The target is a phage head completion protein from the Rhizobium/Agrobacterium group: MIDAGSLKERVALDKRARVSDGAGNYRSDFVEQFQRRAAFIYAGGSEAVVAERLQGRAILKVRLRKDVLSKTIGTDWQLRDVRRGTVYAIREADVVTDPLCVFLTVISGVAS

The starting binder is a nanobody, numbered sequentially along its chain: DVQLVESGGGLVHPGGSLRLSCAASGRTFSTLITGWFRQAPGKDREFVAAIRWSGGSTYYADSVQGRFTISRDNDKNSVYLQMNSLKPEDTAVYYCAASDLYYFVISPEGYDYWGRGTQVTVSS

A model of the two together, with the target as the first chain:
Amino acid sequence: MIDAGSLKERVALDKRARVSDGAGNYRSDFVEQFQRRAAFIYAGGSEAVVAERLQGRAILKVRLRKDVLSKTIGTDWQLRDVRRGTVYAIREADVVTDPLCVFLTVISGVAS
Amino acid sequence: DVQLVESGGGLVHPGGSLRLSCAASGRTFSTLITGWFRQAPGKDREFVAAIRWSGGSTYYADSVQGRFTISRDNDKNSVYLQMNSLKPEDTAVYYCAASDLYYFVISPEGYDYWGRGTQVTVSS
């Protein structure tokens, strides 16, 4: 099922955290938790996917290896394509169905 | 290239304080984040705190929040870690690290430049 060659891309997983602004205030900002190799798989066929593509957004399924860190990914995180710099919002995070993989449904052009 | 030199480590009793310094030299204008990691014997290197050079935003690991304060001095190209209320579990080699990424990063892989480390020992 998991083929190292099929995980061609490198992604960063960023979690929202409280970051001090240096003046005693806090802001919500993304903090990179880890990077993983991942496969990008286009999701197709649904009316929502078609609507997002007509608005110039990409909707994708992203597969990565399940481990103690990746199973903590939530839908309030963001996914970043390290090579291209593209940021994706995470719409769904399936960390339970497959024993070996995490599957994320992500959409481009939106930071969570 | 950026070179980082830590100083200020030492032996201190529980409840005491230390201030670590990290002096940066070289192409320091290209780094956006400077932070501190620590490594206790037999453990992995762990994130402690980081500061963004522009704007001075800071981020802390939960284990040090409220006890440690990271700061910077742009004129001296230096970053400081003020460590208060020290506990035996804070004993570790502390490393200064720098990254040209904009996002705060808690994994060591996100940092391109590292110092040699300075020993902090908290003991009775």
């Amino acid at each position: 099922m998991i083929d190292a060659g099929s995980l061609k891309e490198r992604v960063a997983l960023d979690k929202r955290a409280r970051v001090s602004d240096g003046a005693g205030n806090y802001r919500s900002d993304f903090v990179e938790q880890f990077q993983r190799r991942a496969a990008f798989i286009y999701a197709g066929g649904s009316e929502a996917v078609v609507a997002e593509r007509l608005q110039g957004r990409a909707i994708l399924k992203v597969r990565l290896r399940k481990d103690v860190l990746s199973k903590t990914i939530g839908t309030d995180w963001q996914l970043r394509d390290v090579r291209r710099g593209t940021v994706y919002a995470i719409r769904e995070a399936d960390v339970v169905t497959d024993p070996l993989c995490v599957f994320l449904t992500v959409i481009s052009g939106v930071a969570s | 290239d950026v070179q980082l030199v830590e100083s200020g480590g030492g032996l201190v009793h529980p409840g005491g304080s230390l201030r670590l310094s990290c002096a940066a030299s070289g192409r320091t204008f290209s780094t956006l984040i400077t932070g501190w990691f620590r490594q206790a014997p037999g453990k992995d290197r762990e994130f402690v705190a980081a500061i963004r050079w522009s704007g001075g935003s800071t981020y802390y690991a939960d284990s040090v929040q409220g006890r440690f304060t990271i700061s910077r001095d742009n004129d001296k190209n230096s970053v400081y870690l003020q460590m208060n209320s020290l506990k035996p579990e804070d004993t570790a080699v502390y490393y200064c690290a720098a990254s040209d990424l904009y996002y705060f990063v808690i994994s060591p892989e996100g940092y391109d430049y590292w110092g040699r480390g300075t020993q902090v020992t908290v003991s009775s």

The site lies mostly on the target's strands. In the binder's CDR2 loop, Thr58 forms a backbone hydrogen bond with target Ser20, and Tyr59 rests against target Ala17 and Val31. In CDR3, Phe104 and Ile106 pair with the backbone of target Glu32, while Tyr103 lies against target Phe30 and Arg80. All structures and binding effects here are computed, not measured.

## Variant 1

What does F104S do, trading a ring for a small polar group?

Result: Computed binding goes down sharply. Binder Phe104 covers target Val19 and Val31, and with serine no reliable binding mode emerges. The likely cause is the loss of that hydrophobic cover.

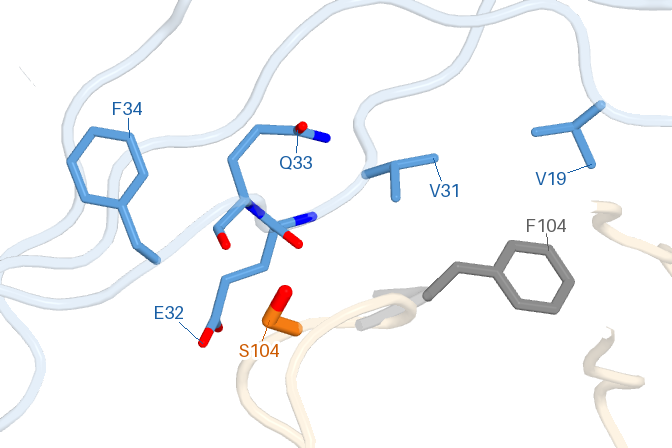
F104S overlaid on the earlier pose, with the old side chain gray, the new one orange, and target residues including Val19, Val31 and Glu32 blue. In every panel, a dashed line is a polar contact in that particular model; the discussion ignores those that don't recur across predictions.

## Variant 2

How does T58A + G110T fare, with a swap in each loop?

Result: Predicted binding is improved, and this becomes the working design. Binder Ala58 keeps the backbone bond to target Ser20, and Thr110 brushes target Glu32, where glycine had no steady contact. Binder Gln65 gains a hydrogen bond to target Tyr26, while Tyr103 leaves target Phe30. Neither swap can take sole credit.

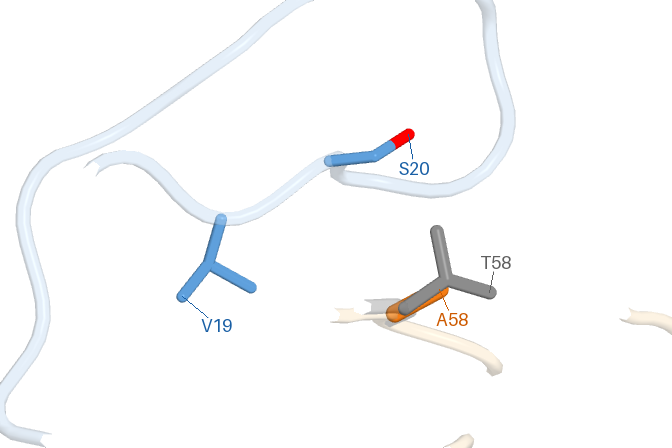
T58A beside target Val19 and Ser20.

## Variant 3

What happens when S57T + S107T adds two methyl groups?

Result: The variant ranks lower. Binder Ser57 grazes target Val19, Ser20 and Asp21, and Ser107 grazes target Gln33. The threonine version cannot be placed with confidence, which such light contacts do not explain.

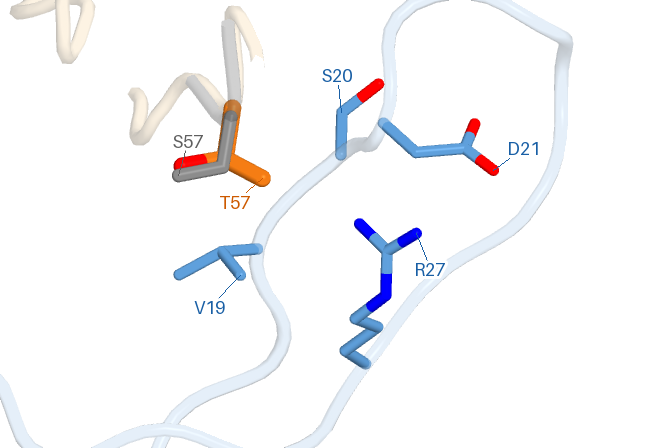
S57T near target Val19, Ser20 and Asp21.

## Variant 4

Do the branched hydrophobic side chains of S57I + F104V suit the site?

Result: The pair is predicted to bind far worse, and its position is uncertain. Valine may be too short to cover target Val19 and Val31 as binder Phe104 does, though Ile57 could contribute.

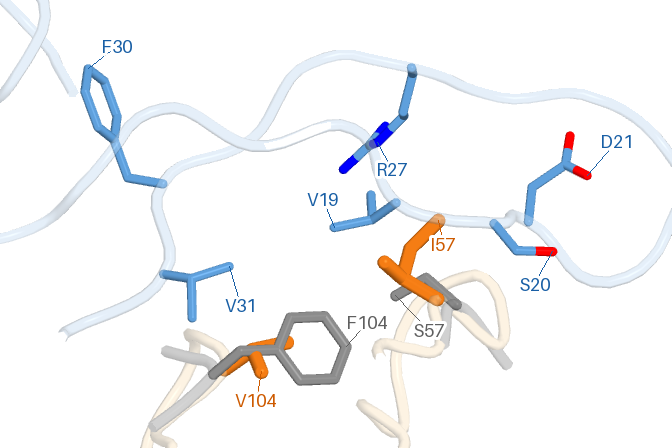
F104V and S57I with target Val19, Asp21 and Val31.

## Variant 5

What follows when R52S + Y103G trims two large side chains?

Result: Predicted binding is greatly reduced, with no dependable pose. Binder Arg52 forms a salt bridge with target Asp29, despite the like charge of target Arg27 nearby, and Tyr103 leans on target Arg80. Either loss could matter.

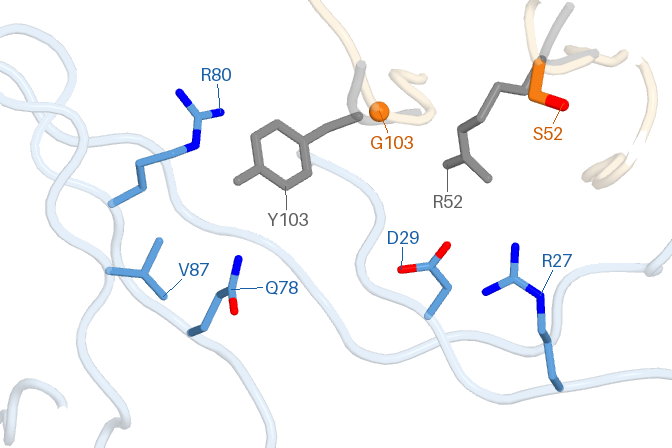
Y103G and R52S on the earlier pose, near target Arg27, Asp29 and Arg80.

## Variant 6

How does CDR3 respond to the proline of Y103P?

Result: The swap is predicted to destabilize the complex severely. The tyrosine that met target Arg80 is gone, and no clear arrangement replaces it. Proline may also distort the backbone beside binder Phe104.

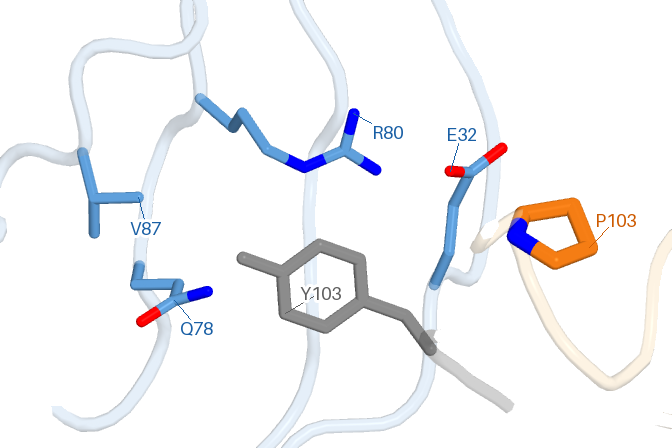
Y103P on the earlier pose, near target Glu32 and Arg80.

## Variant 7

What about Y103I, which keeps some hydrophobic bulk?

Result: It ranks far lower and has no convincing pose. In this working design, isoleucine apparently cannot make up for the tyrosine's contact with target Arg80.

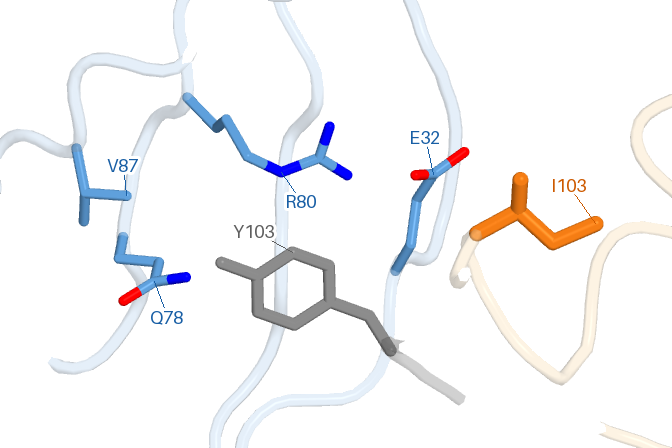
Y103I on the earlier pose, near target Gln78 and Arg80.

## Variant 8

What do the stiffness and charge of G55P + Y59K bring to CDR2?

Result: Computed binding goes down steeply, and the binder's placement becomes unreliable. Binder Tyr59 covers target Ala17, Val19 and Val31, a nonpolar patch that probably suits lysine poorly. Replacing Gly55, which skims target Asp21, might also strain the loop.

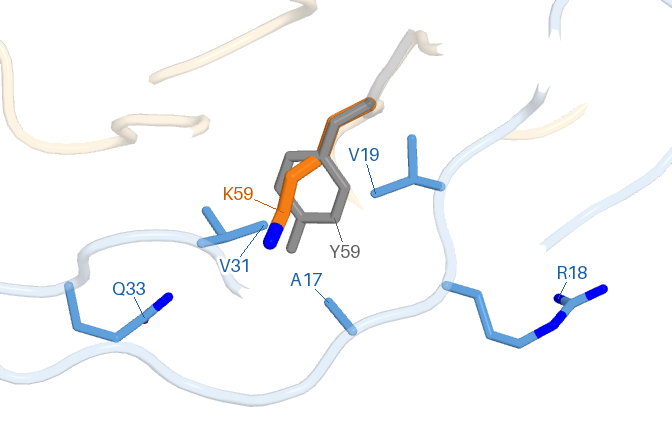
Y59K on the earlier pose, facing target Ala17, Val19 and Val31.

## Variant 9

How do two added hydroxyls, A58S + F104Y, affect the interface?

Result: The variant is predicted to bind much worse and finds no settled position. Serine could in principle keep the backbone bond to target Ser20, whereas tyrosine adds polarity to the ring covering target Val19 and Val31. This pair cannot separate the two effects.

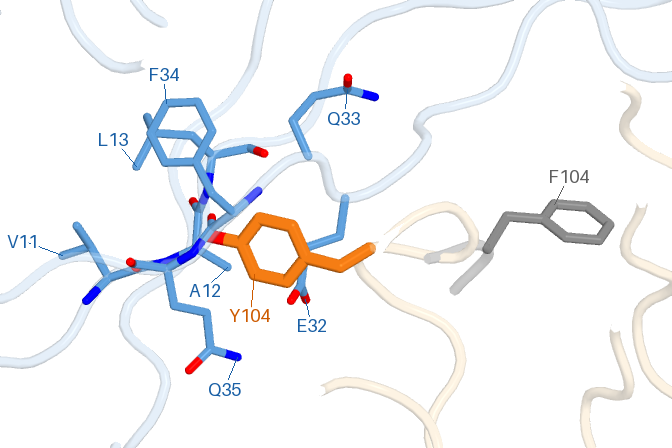
F104Y on the earlier pose, near target Leu13, Glu32 and Phe34.

## Variant 10

What if F104N + S107W moves aromatic bulk along CDR3?

Result: It ranks far lower, with no trustworthy pose. Asparagine is probably a poor partner for target Val19 and Val31, and tryptophan may not fit where binder Ser107 just reaches target Gln33.

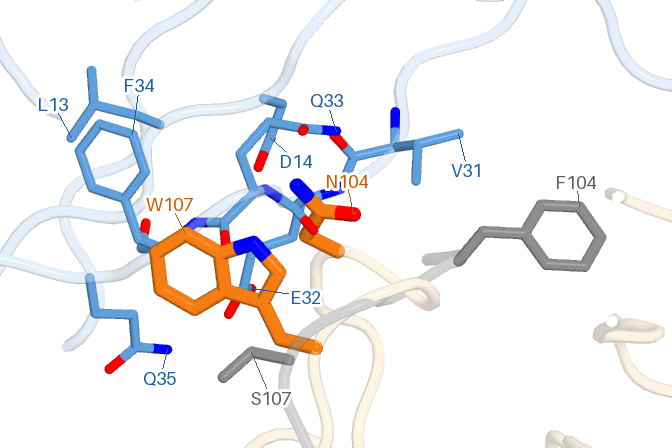
F104N and S107W on the earlier pose, near target Val31, Glu32 and Gln33.

## Variant 11

What does F104Y do by itself?

Result: Predicted binding is greatly reduced. One hydroxyl is enough to leave the pose uncertain, suggesting that the spot by target Val19 and Val31 needs both the shape and the nonpolar character of phenylalanine.

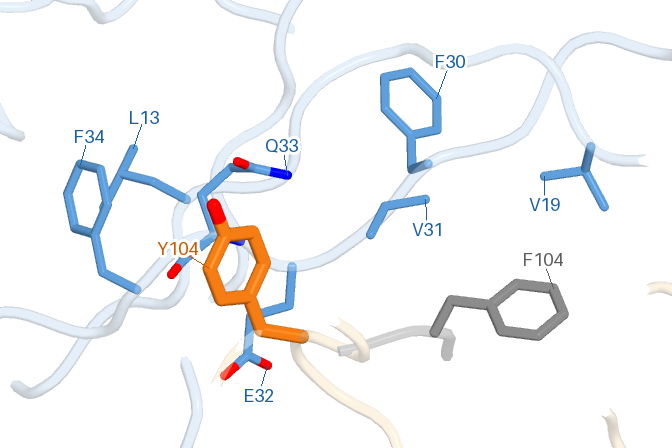
F104Y on the earlier pose, with target Val19, Val31 and Glu32.

## Variant 12

How does A58M + Y103I compare with the working design?

Result: Computed binding goes up, and both swaps are carried forward. Binder Met58 keeps the backbone bond and adds packing against target Ser20 and Gly22. Ile103 lightly meets target Asp14, Phe30, Glu32 and Arg80, while binder Gln65 loses its bond to target Tyr26. Since Y103I alone ranks far lower, methionine makes the difference here, probably through its longer reach.

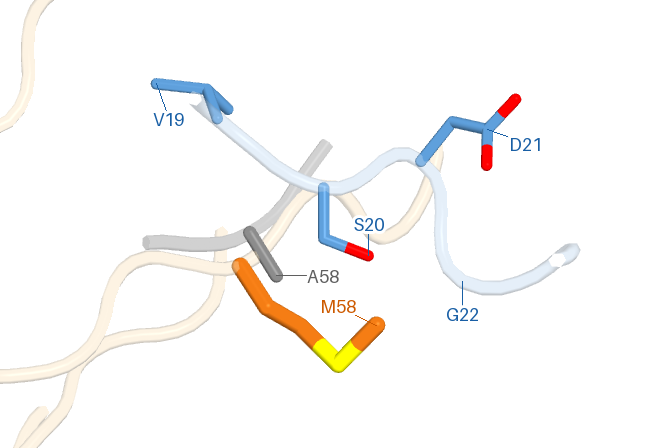
A58M beside target Ser20, Asp21 and Gly22.

## Variant 13

What is the effect of W53K, a charge in place of a CDR2 ring?

Result: It is predicted to destabilize the complex strongly, leaving no reliable binding mode. Binder Trp53 has no steady contact with the target, so contacts do not explain this. It may support the loop's shape.

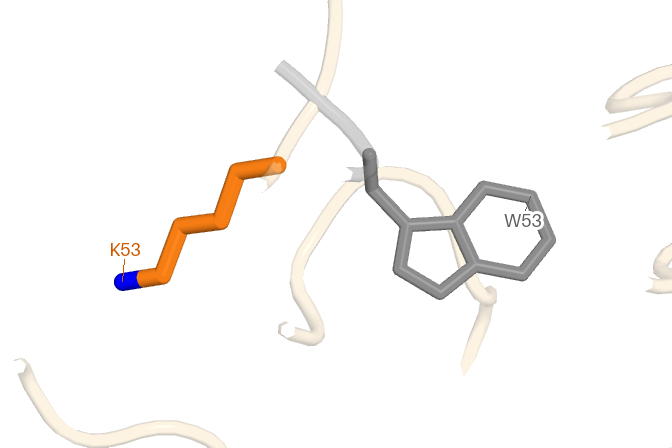
W53K on the earlier pose, with no target residue close enough to draw.

## Variant 14

How does the site take the larger side chain of S57Y?

Result: The variant ranks much lower and cannot be confidently placed. Binder Ser57 sits just within reach of target Val19, Ser20, Asp21 and Arg27, and a ring may crowd that space.

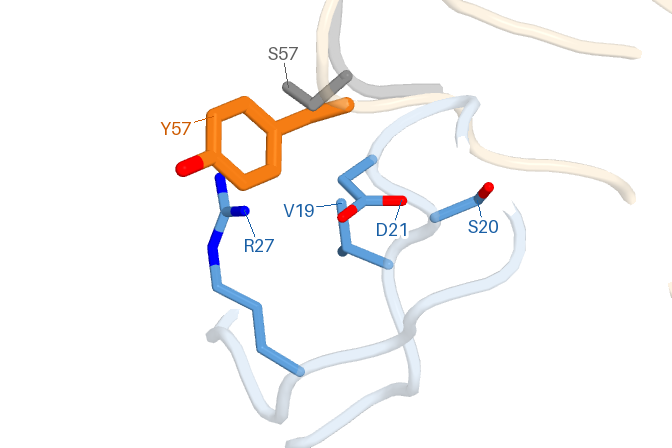
S57Y on the earlier pose, near target Val19, Asp21 and Arg27.

## Variant 15

What comes of I103L + T110N, two swaps that roughly preserve size?

Result: Computed binding goes down sharply, and the pose is doubtful. In the working design, Thr110 hydrogen-bonds to target Glu32, and Ile103 sits loosely by target Phe30 and Arg80. A change in geometry at either could be responsible.

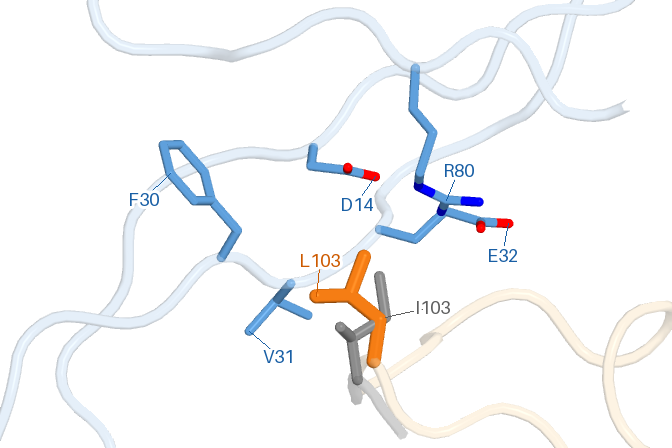
I103L among target Asp14, Phe30 and Arg80.

## Variant 16

How do the two phenylalanines of Y59F + T110F perform?

Result: They are predicted to bind far worse, with no clear pose. The binder loses the Thr110 hydroxyl that bonds to target Glu32, plus the hydroxyl on the ring over target Ala17 and Val31. Their separate costs are unknown.

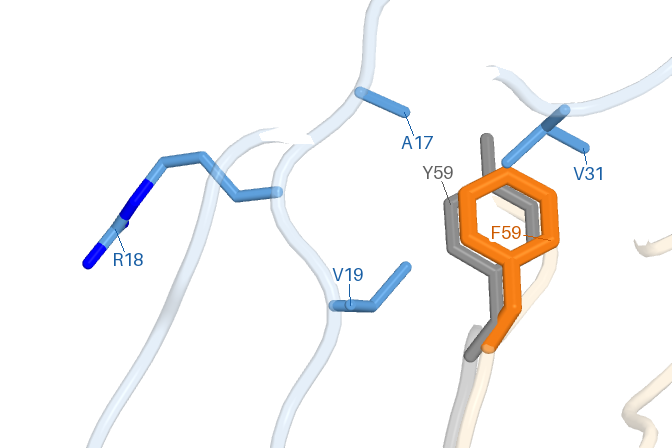
Y59F beside target Ala17, Val19 and Val31.

## Variant 17

What does T110N do alone?

Result: Predicted binding is heavily reduced, and the placement is again uncertain. Asparagine can form hydrogen bonds, but presumably lacks the geometry with which threonine meets target Glu32.

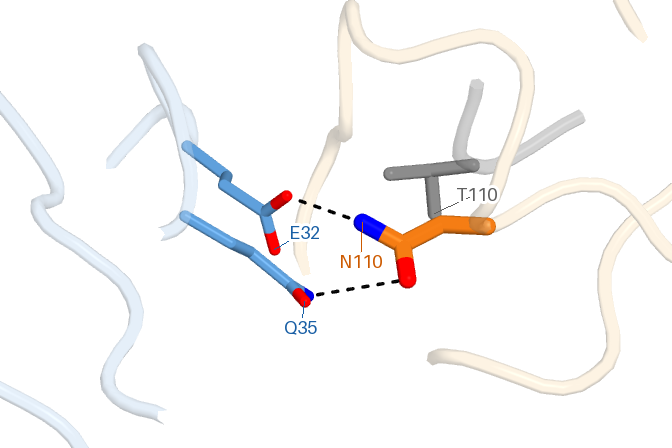
T110N near target Glu32 and Gln35.

## Variant 18

What changes when V105S makes a CDR3 side chain polar?

Result: The swap is predicted to stabilize the complex and joins the working design. Binder Val105 only rests against target Glu32, whereas serine keeps that contact and adds a hydrogen bond. A hydroxyl likely suits this acidic neighbour better than a methyl does.

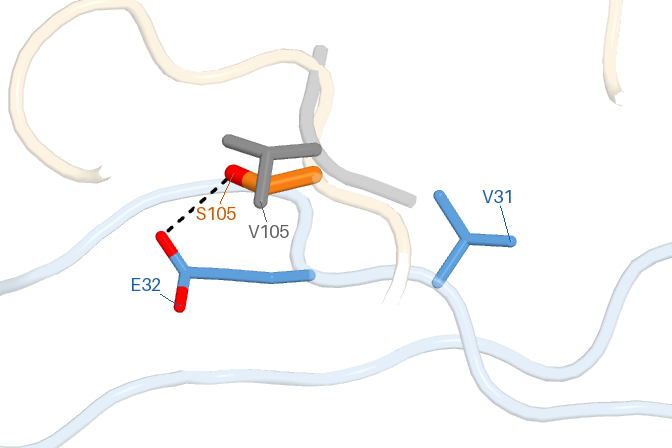
V105S beside target Val31 and Glu32.

## What the target wants

The best design carries T58M + Y103I + V105S + G110T and ranks far higher than the start, with a moderately confident predicted interface.

Its sequence is: DVQLVESGGGLVHPGGSLRLSCAASGRTFSTLITGWFRQAPGKDREFVAAIRWSGGSMYYADSVQGRFTISRDNDKNSVYLQMNSLKPEDTAVYYCAASDLYIFSISPETYDYWGRGTQVTVSS

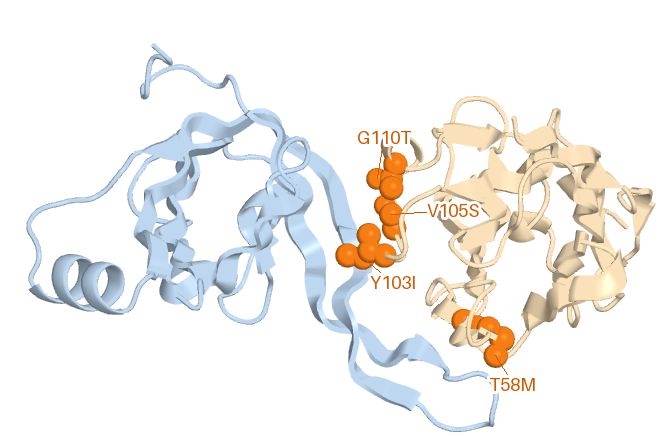
The final complex, with the target pale blue, the binder pale orange, and side chains that differ from the start as orange spheres.

The predictions favor backbone pairing from binder Met58 to target Ser20, and from Phe104 and Ile106 to target Glu32. Between these anchors, binder Tyr59 and Phe104 cover the nonpolar patch of target Ala17, Val19 and Val31. Every replacement tried for Phe104 ranks far lower.

Around target Glu32, they favor small hydroxyl side chains: binder Ser105 and Thr110, the latter also bonding to target Gln35. Binder Arg52 supplies a salt bridge to target Asp29. Ile103 ends up against target Asp14, Phe30 and Arg80, but is favored only alongside the long, nonpolar Met58.

The predictions argue against enlarging binder Ser57, or placing lysine at 53, proline at 103 or asparagine at 110. Even a residue with little target contact is not necessarily free to change.